# Side-chain replacements in a minibinder against a proline hydroxylase

The target was a proline hydroxylase from Alphaproteobacteria.

Target sequence: MANARKEEYAAADPFPHVVIDDFLSPAQVDEILADFPPSDASFWTNYHHPTTIKQDTTPDMLAEMRLPPSIRNWMWQLNSVPILAFLTTLTGIRGLLPDPYLFGGSLHQIPPGGLLKIHADFNFHQLTGLRRRLNMLIYLNHDWAPSYGGDLELWDCEMTQCVQRIAPLAGRCVIFNTDATSYHGHPEPLRCPPDRTRKSIALYYYTIDPDHDPRGRIRNTTRRRRPGETY

Starting binder sequence: MFNSLDFAFSTVQFLFDVAVEIDPELDEELKPHREEFERIQEKYYKLFSENEGDKEKQKKILEEAREEALQLYEKIAKAYREFKKR

A model of the two together, with the target as the first chain:
């Protein structure tokens, strides 16, 4: 699989990425959903800002230990040597490391009316100083109608247009290179029914930065406005 | 069976595995850090196993192991960067 998609990945517009359907089987998605914390669980950190309305895993030294057991096991597998080898072959990025702190990622849940405005993610792991190279997003939403919205949008580096819209369908995986201009998000308020949420797993993959002190050039998440947008 | 302590040590273990493949000279320079890692692993696997069934103690043991692994990682990463500059 990785060798077959390598050239597609490198050449993708607006920045290197791939969409892999059936990355998880329906049974695997259901296994994760069975343990997925409900919206009112104390597990969640809640955000309610003009640019961000979502529920996230709290990032700290203990994040992995708070995960439900089946989901924790999935995080172990997604940081495993076979997955790192797959990503290395797919992306051509060598030296990808596992992240036992799951920093910046894990579980995400977007409620009806929720959103995440277009942004480029932080560049260094806050604890280790490792350089962030890849995002992996795995979607868990069965029967997600187009009318609900919530497509992942990938934007050009000048923020002039949305180049890709990717529906957050169950079992779908999106992998992309990250840098200062890898602009992405799902900026429209969700129109799903009140009993639905947009659910995903996020992982980030890192390398040692050979060129500088890992903690000397930390860049926070950068938000960018779409044409004509105010917030 | 793979557990949270194995995962806590995964970055350091992976770096040592990769160092051998990159350059035998780098691997030799990392030998004191590998010896330190072996002592850390022996300490924490023993503590973890001795406290099986004590959820709060295992949580504290894991937190401490993660902190020590992070400190060792920083030594290894520094050595790696200095080696690459040569």

All structures were predicted, and effects on binding were computed from them rather than measured.

## 1. Binder positions 2, 10 and 81

Three replacements, F to N at position 2, S to I at position 10 and R to N at position 81, greatly weakened predicted binding relative to the template, the best design so far. These residues had contacted target W76, P98 and P214, respectively. The mutant could not be placed reliably on the target, and no single replacement could be blamed.

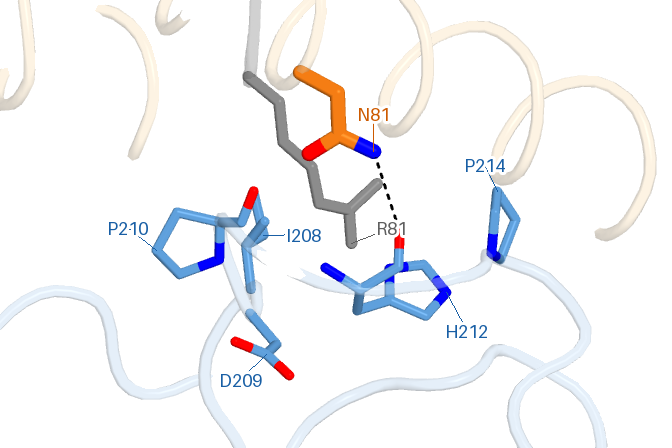
R to N at position 81 near target P210, H212 and P214, with the old side chain gray, the new one orange and target residues blue. Only one of the repeated predictions is pictured each time, with dashes for its possible hydrogen bonds; a bond that most other predictions lack is treated as absent in the text.

## 2. Binder positions 10, 15 and 81

Given S to D at position 10, L to K at position 15 and R to Y at position 81, the mutant was expected to fall far short of the template. Its binding mode was uncertain. Binder L15 had rested against target L97 and I208, nonpolar neighbors that probably suited a charge poorly.

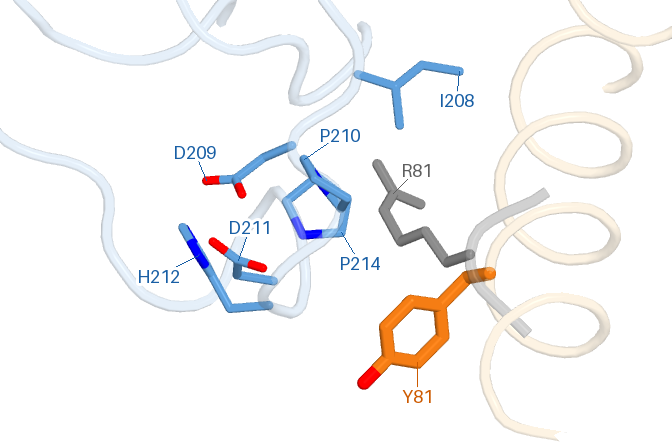
R to Y at position 81, overlaid on the template's pose near target P210, H212 and P214.

## 3. Binder positions 4, 14 and 15

The binder with S to K at position 4, F to K at position 14 and L to R at position 15 was predicted to bind far less avidly, with no dependable arrangement on the target. Binder S4 had hydrogen-bonded to target E64, while F14 had covered target V81, L84 and P98. Burying charges at positions 14 and 15 was plausibly costly, although neither was tested alone.

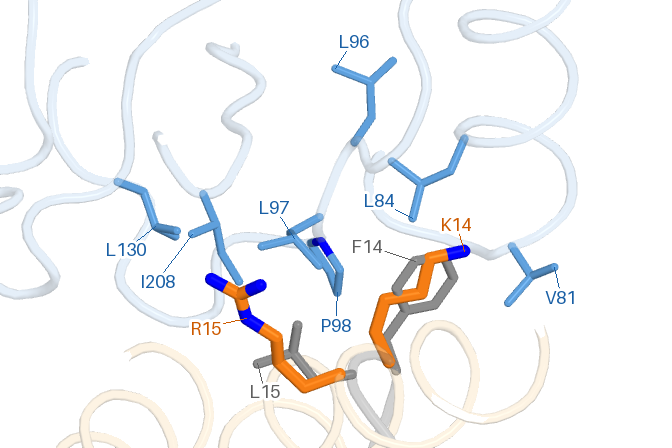
F to K at position 14 and L to R at position 15, overlaid on the template's pose near target V81, L84 and L97.

## 4. Binder position 81

Carrying only R to Y at position 81, the binder was severely impaired in predicted binding and had no well-defined pose. This replacement could therefore have accounted for the result of mutant 2. The arginine's contact with target P214, from binder helix 3, did little to explain such sensitivity.

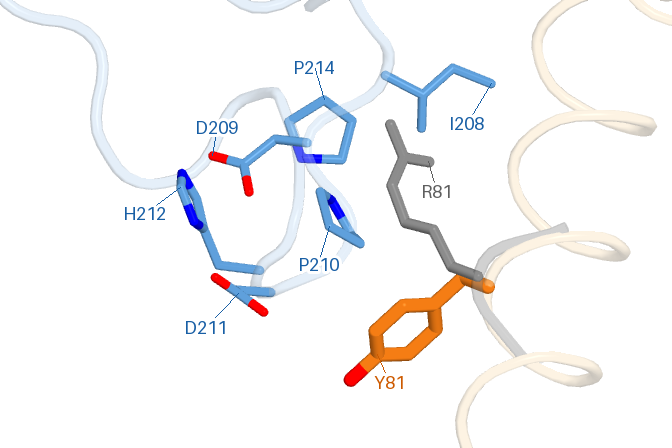
R to Y at position 81, overlaid on the template's pose near target D211, H212 and P214.

## 5. Binder positions 2, 7 and 67

Together, F to L at position 2, F to I at position 7 and E to K at position 67 sharply weakened predicted binding, leaving the complex uncertain. Binder F2 had touched target W76, and E67 had touched target M61. Binder F7, in helix 1, had nestled among target E64, W76, N79, P100 and L102, a site that smaller, branched isoleucine may have filled poorly.

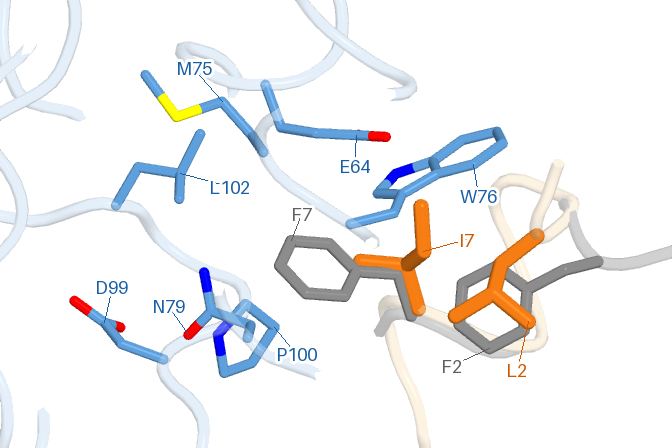
F to I at position 7 and F to L at position 2, overlaid on the template's pose near target W76, N79 and L102.

## 6. Binder position 81

Given R to K at position 81, the mutant was expected to bind far more weakly than the template, and its placement was unreliable. Because lysine preserved the positive charge, the result suggested that arginine's reach or flat guanidinium group mattered beside the target loop containing P214.

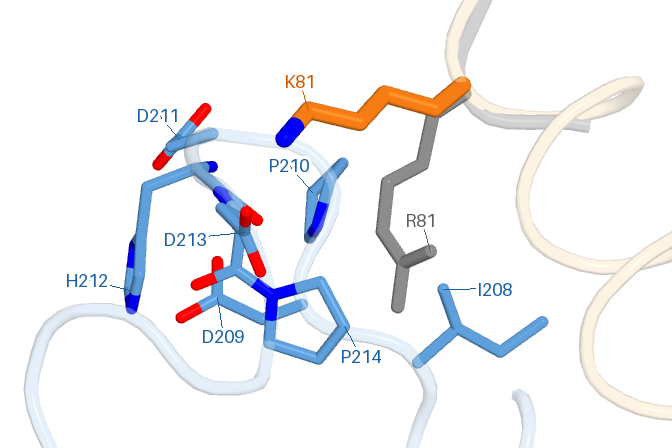
R to K at position 81, overlaid on the template's pose near target H212, D213 and P214.

## 7. Binder positions 67, 70 and 80

The binder with E to D at position 67, L to M at position 70 and Y to F at position 80 was predicted to bind far less avidly. The original helix 3 residues had met target M61, the L127 and T128 pair, and I208, respectively. Although the replacements were conservative, no credible pose emerged to explain the loss.

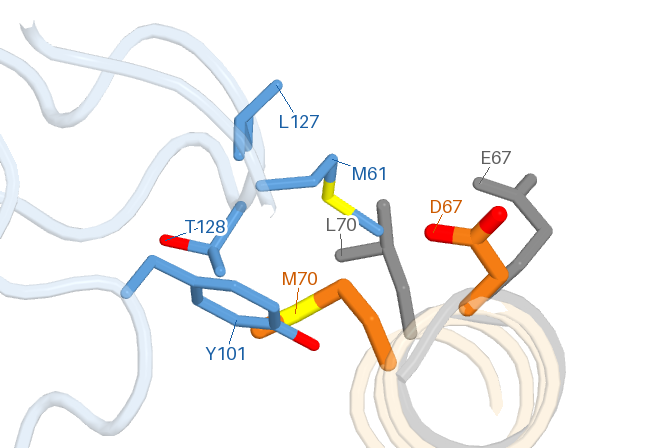
L to M at position 70 and E to D at position 67, overlaid on the template's pose near target M61, L127 and T128.

## 8. Binder position 21

Carrying E to D at position 21, the binder was improved in predicted binding and became the template. The replacement shortened an acidic side chain in helix 1. Neither residue contacted the target consistently, so the gain went unexplained.

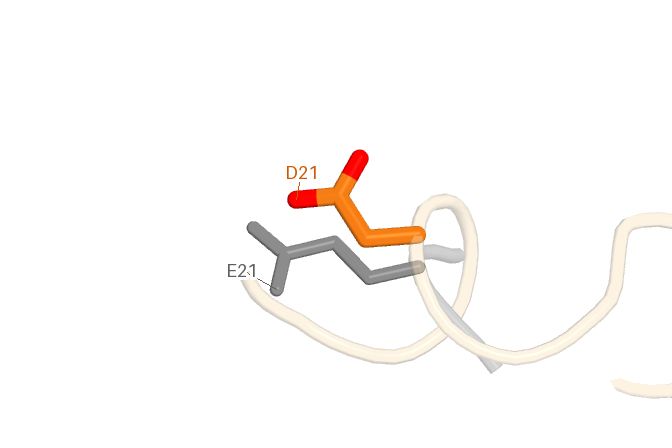
E to D at position 21, with no target residue close enough to be drawn.

## 9. Binder positions 4, 11 and 14

Combining S to H at position 4, T to I at position 11 and F to I at position 14 strengthened predicted binding. This mutant, which retained D21, became the template.

Binder H4 kept the hydrogen bond to target E64 and added contacts with target M65, R72 and W76. Binder I11 stayed against target P100 but lacked threonine's hydrogen bond to the P98 backbone. Binder I14 preserved contacts with target V81, L84 and P98 and also reached L97. Elsewhere, binder D21 formed a salt bridge with target R94, and binder K59 and K84 met target L62 and P210, respectively. Broader packing plausibly outweighed the lost hydrogen bond, but individual contributions were not separated.

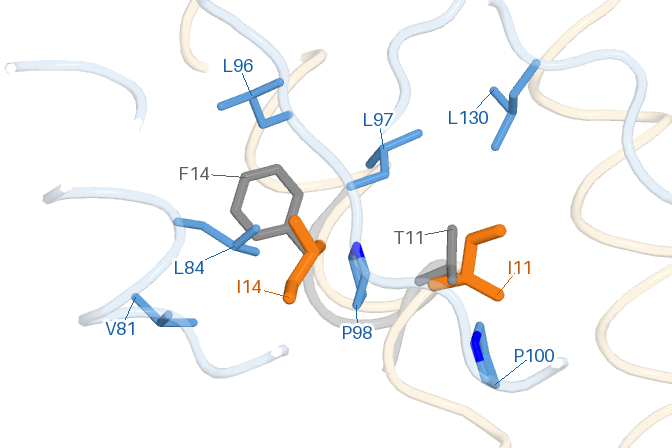
F to I at position 14 and T to I at position 11 near target V81, L84, L97 and P100.

## 10. Binder position 73

Given Y to R at position 73, the mutant was expected to fall far short of the template. The tyrosine had lain against target T128 and L130 and hydrogen-bonded to the T128 backbone, whereas arginine contacted only target Y101. Binder K59 and R66 also lost packing against target L62 and M61, respectively. The site appeared to favor a ring bearing a hydroxyl over a flexible, charged chain.

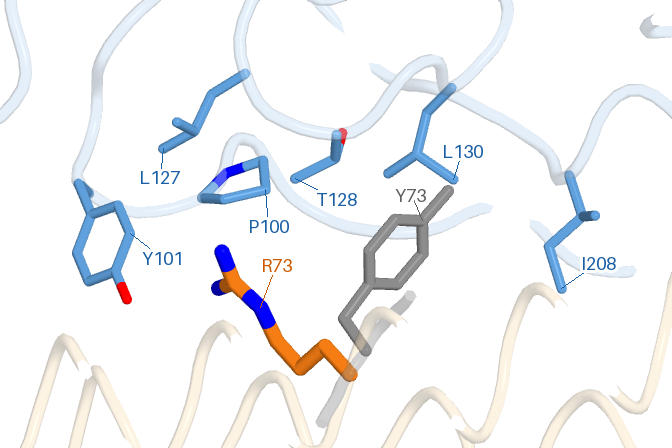
Y to R at position 73 near target Y101, T128 and L130.

## 11. Binder positions 7, 18 and 21

The binder with F to H at position 7, V to A at position 18 and D to N at position 21 was predicted to bind far less avidly and could not be positioned with confidence. Histidine made the ring facing target W76 and L102 more polar, alanine shortened the side chain touching target G95, and asparagine removed the charge paired with target R94. Any of these could have contributed.

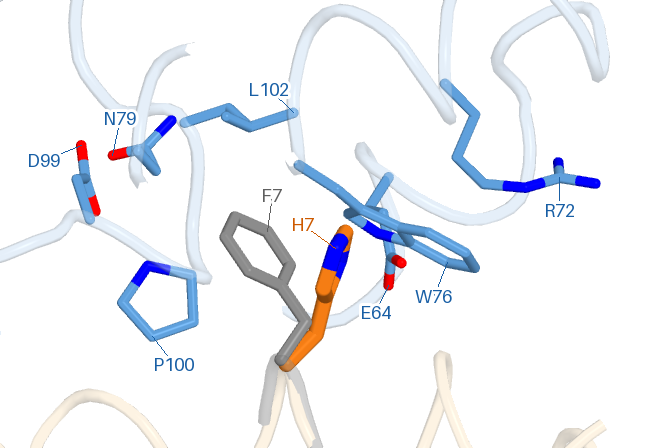
F to H at position 7, overlaid on the template's pose near target W76, N79 and L102.

## 12. Binder positions 11, 14 and 84

Carrying I to N at position 11, I to F at position 14 and K to A at position 84, the binder was severely impaired in predicted binding, with an uncertain pose. Earlier templates had tolerated F14, which cast some suspicion on the polar asparagine beside target P100 or the removal of the lysine touching target P210.

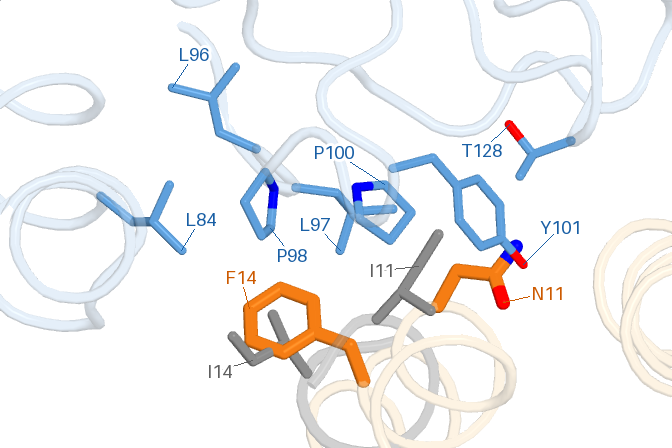
I to F at position 14 and I to N at position 11 near target L84, L97, P98 and P100.

## 13. Binder position 70

The replacement of L to K at position 70 weakened predicted binding. Leucine had contacted target L127 and T128, but lysine retained only L127, and binder K59 lost contact with target L62. A nonpolar side chain probably covered this loop better.

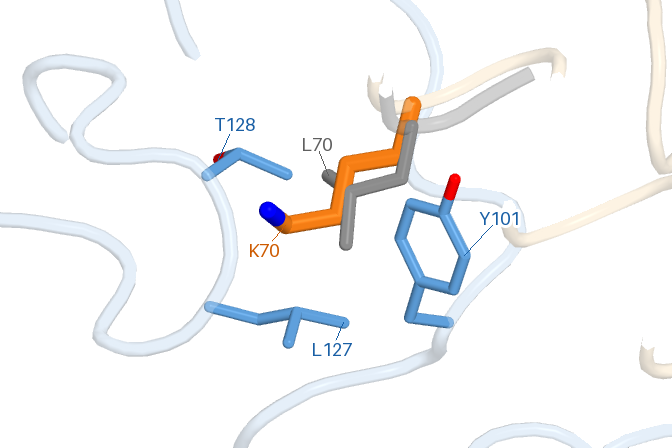
L to K at position 70 near target Y101, L127 and T128.

## 14. Binder positions 7, 73 and 81

Given F to M at position 7, Y to L at position 73 and R to Q at position 81, the mutant was expected to bind far more weakly than the template. Binder M7 lost target E64 and L102, L73 lost target L130 and the T128 hydrogen bond, and Q81 kept target H212 but lost P210. Binder I11 gained target P98, but the D21 salt bridge and contacts from binder K59 and Y80 disappeared. The smaller side chains apparently thinned the interface at several sites.

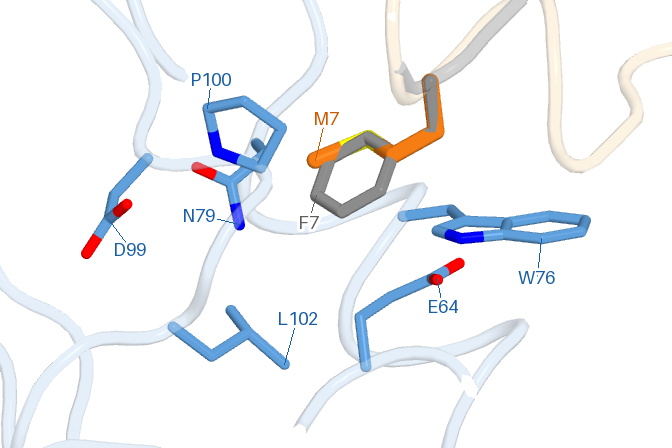
F to M at position 7 near target E64, W76, P100 and L102.

## 15. Binder position 10

The binder with S to N at position 10 was predicted to bind far less avidly. Serine had only grazed target P98 and P100, and asparagine made no lasting contact. Binder I14 and K59 lost target L97 and L62, respectively. The larger side chain may have disturbed the seating of helix 1, consistent with the combined mutants carrying isoleucine or aspartate here.

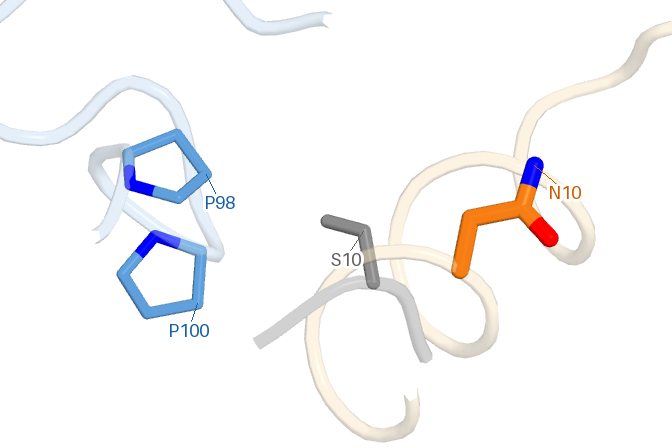
S to N at position 10 near target P98 and P100.

## 16. Binder positions 7, 63 and 70

Carrying F to Y at position 7, E to K at position 63 and L to F at position 70, the binder was essentially unchanged in predicted binding, and the template was retained. Binder Y7 hydrogen-bonded to the target D99 backbone but lost E64 and P100. Binder K63 gave up target L62 and only brushed M65. Binder F70 kept target T128 but traded L127 for packing and a backbone hydrogen bond with Y101. Contacts were also gained and lost elsewhere, and the changes seemed to cancel.

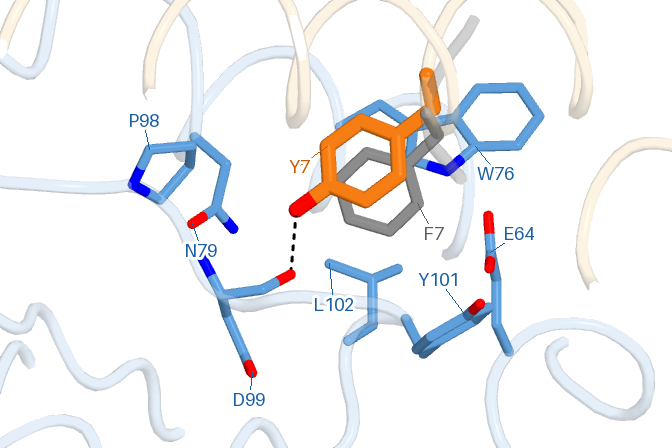
F to Y at position 7 near target W76, N79, D99 and L102.

## What the predictions favored

The best design was mutant 9, with H4, I11, I14 and D21. It had a confidently modelled interface and was predicted to bind far better than the starting binder.

Final binder sequence: MFNHLDFAFSIVQILFDVAVDIDPELDEELKPHREEFERIQEKYYKLFSENEGDKEKQKKILEEAREEALQLYEKIAKAYREFKKR

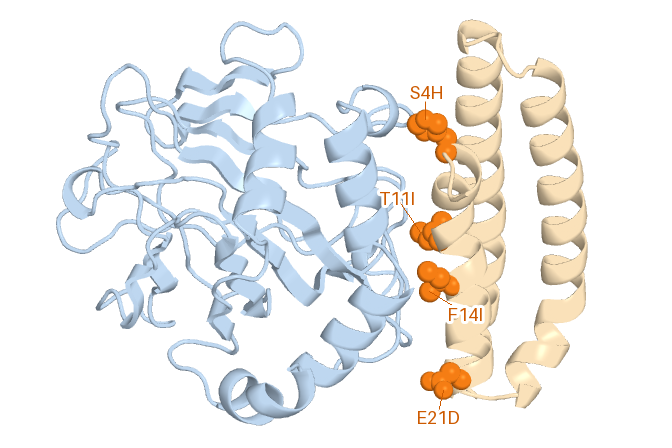
The final complex, with the target pale blue, the binder pale orange and side chains differing from the start as orange spheres.

On binder helix 1, the predictions favored a large aromatic residue at position 7 beside target W76 and L102, and nonpolar residues at 11, 14 and 15 against target V81, L84, L97, P98 and P100. They also favored small serine at 10, histidine at 4 facing target E64, and aspartate at 21 near target R94, although the preferences at 4, 7, 11, 14 and 15 rested on combined replacements.

On helix 3, they favored a nonpolar residue at 70 and tyrosine at 73 against target L127, T128 and L130, and specifically arginine at 81 beside target P210 and H212. Binder R66, never varied, formed a salt bridge with target E64. The changes to avoid were charges on the nonpolar contact surfaces, enlargement of S10, and loss of Y73 or R81.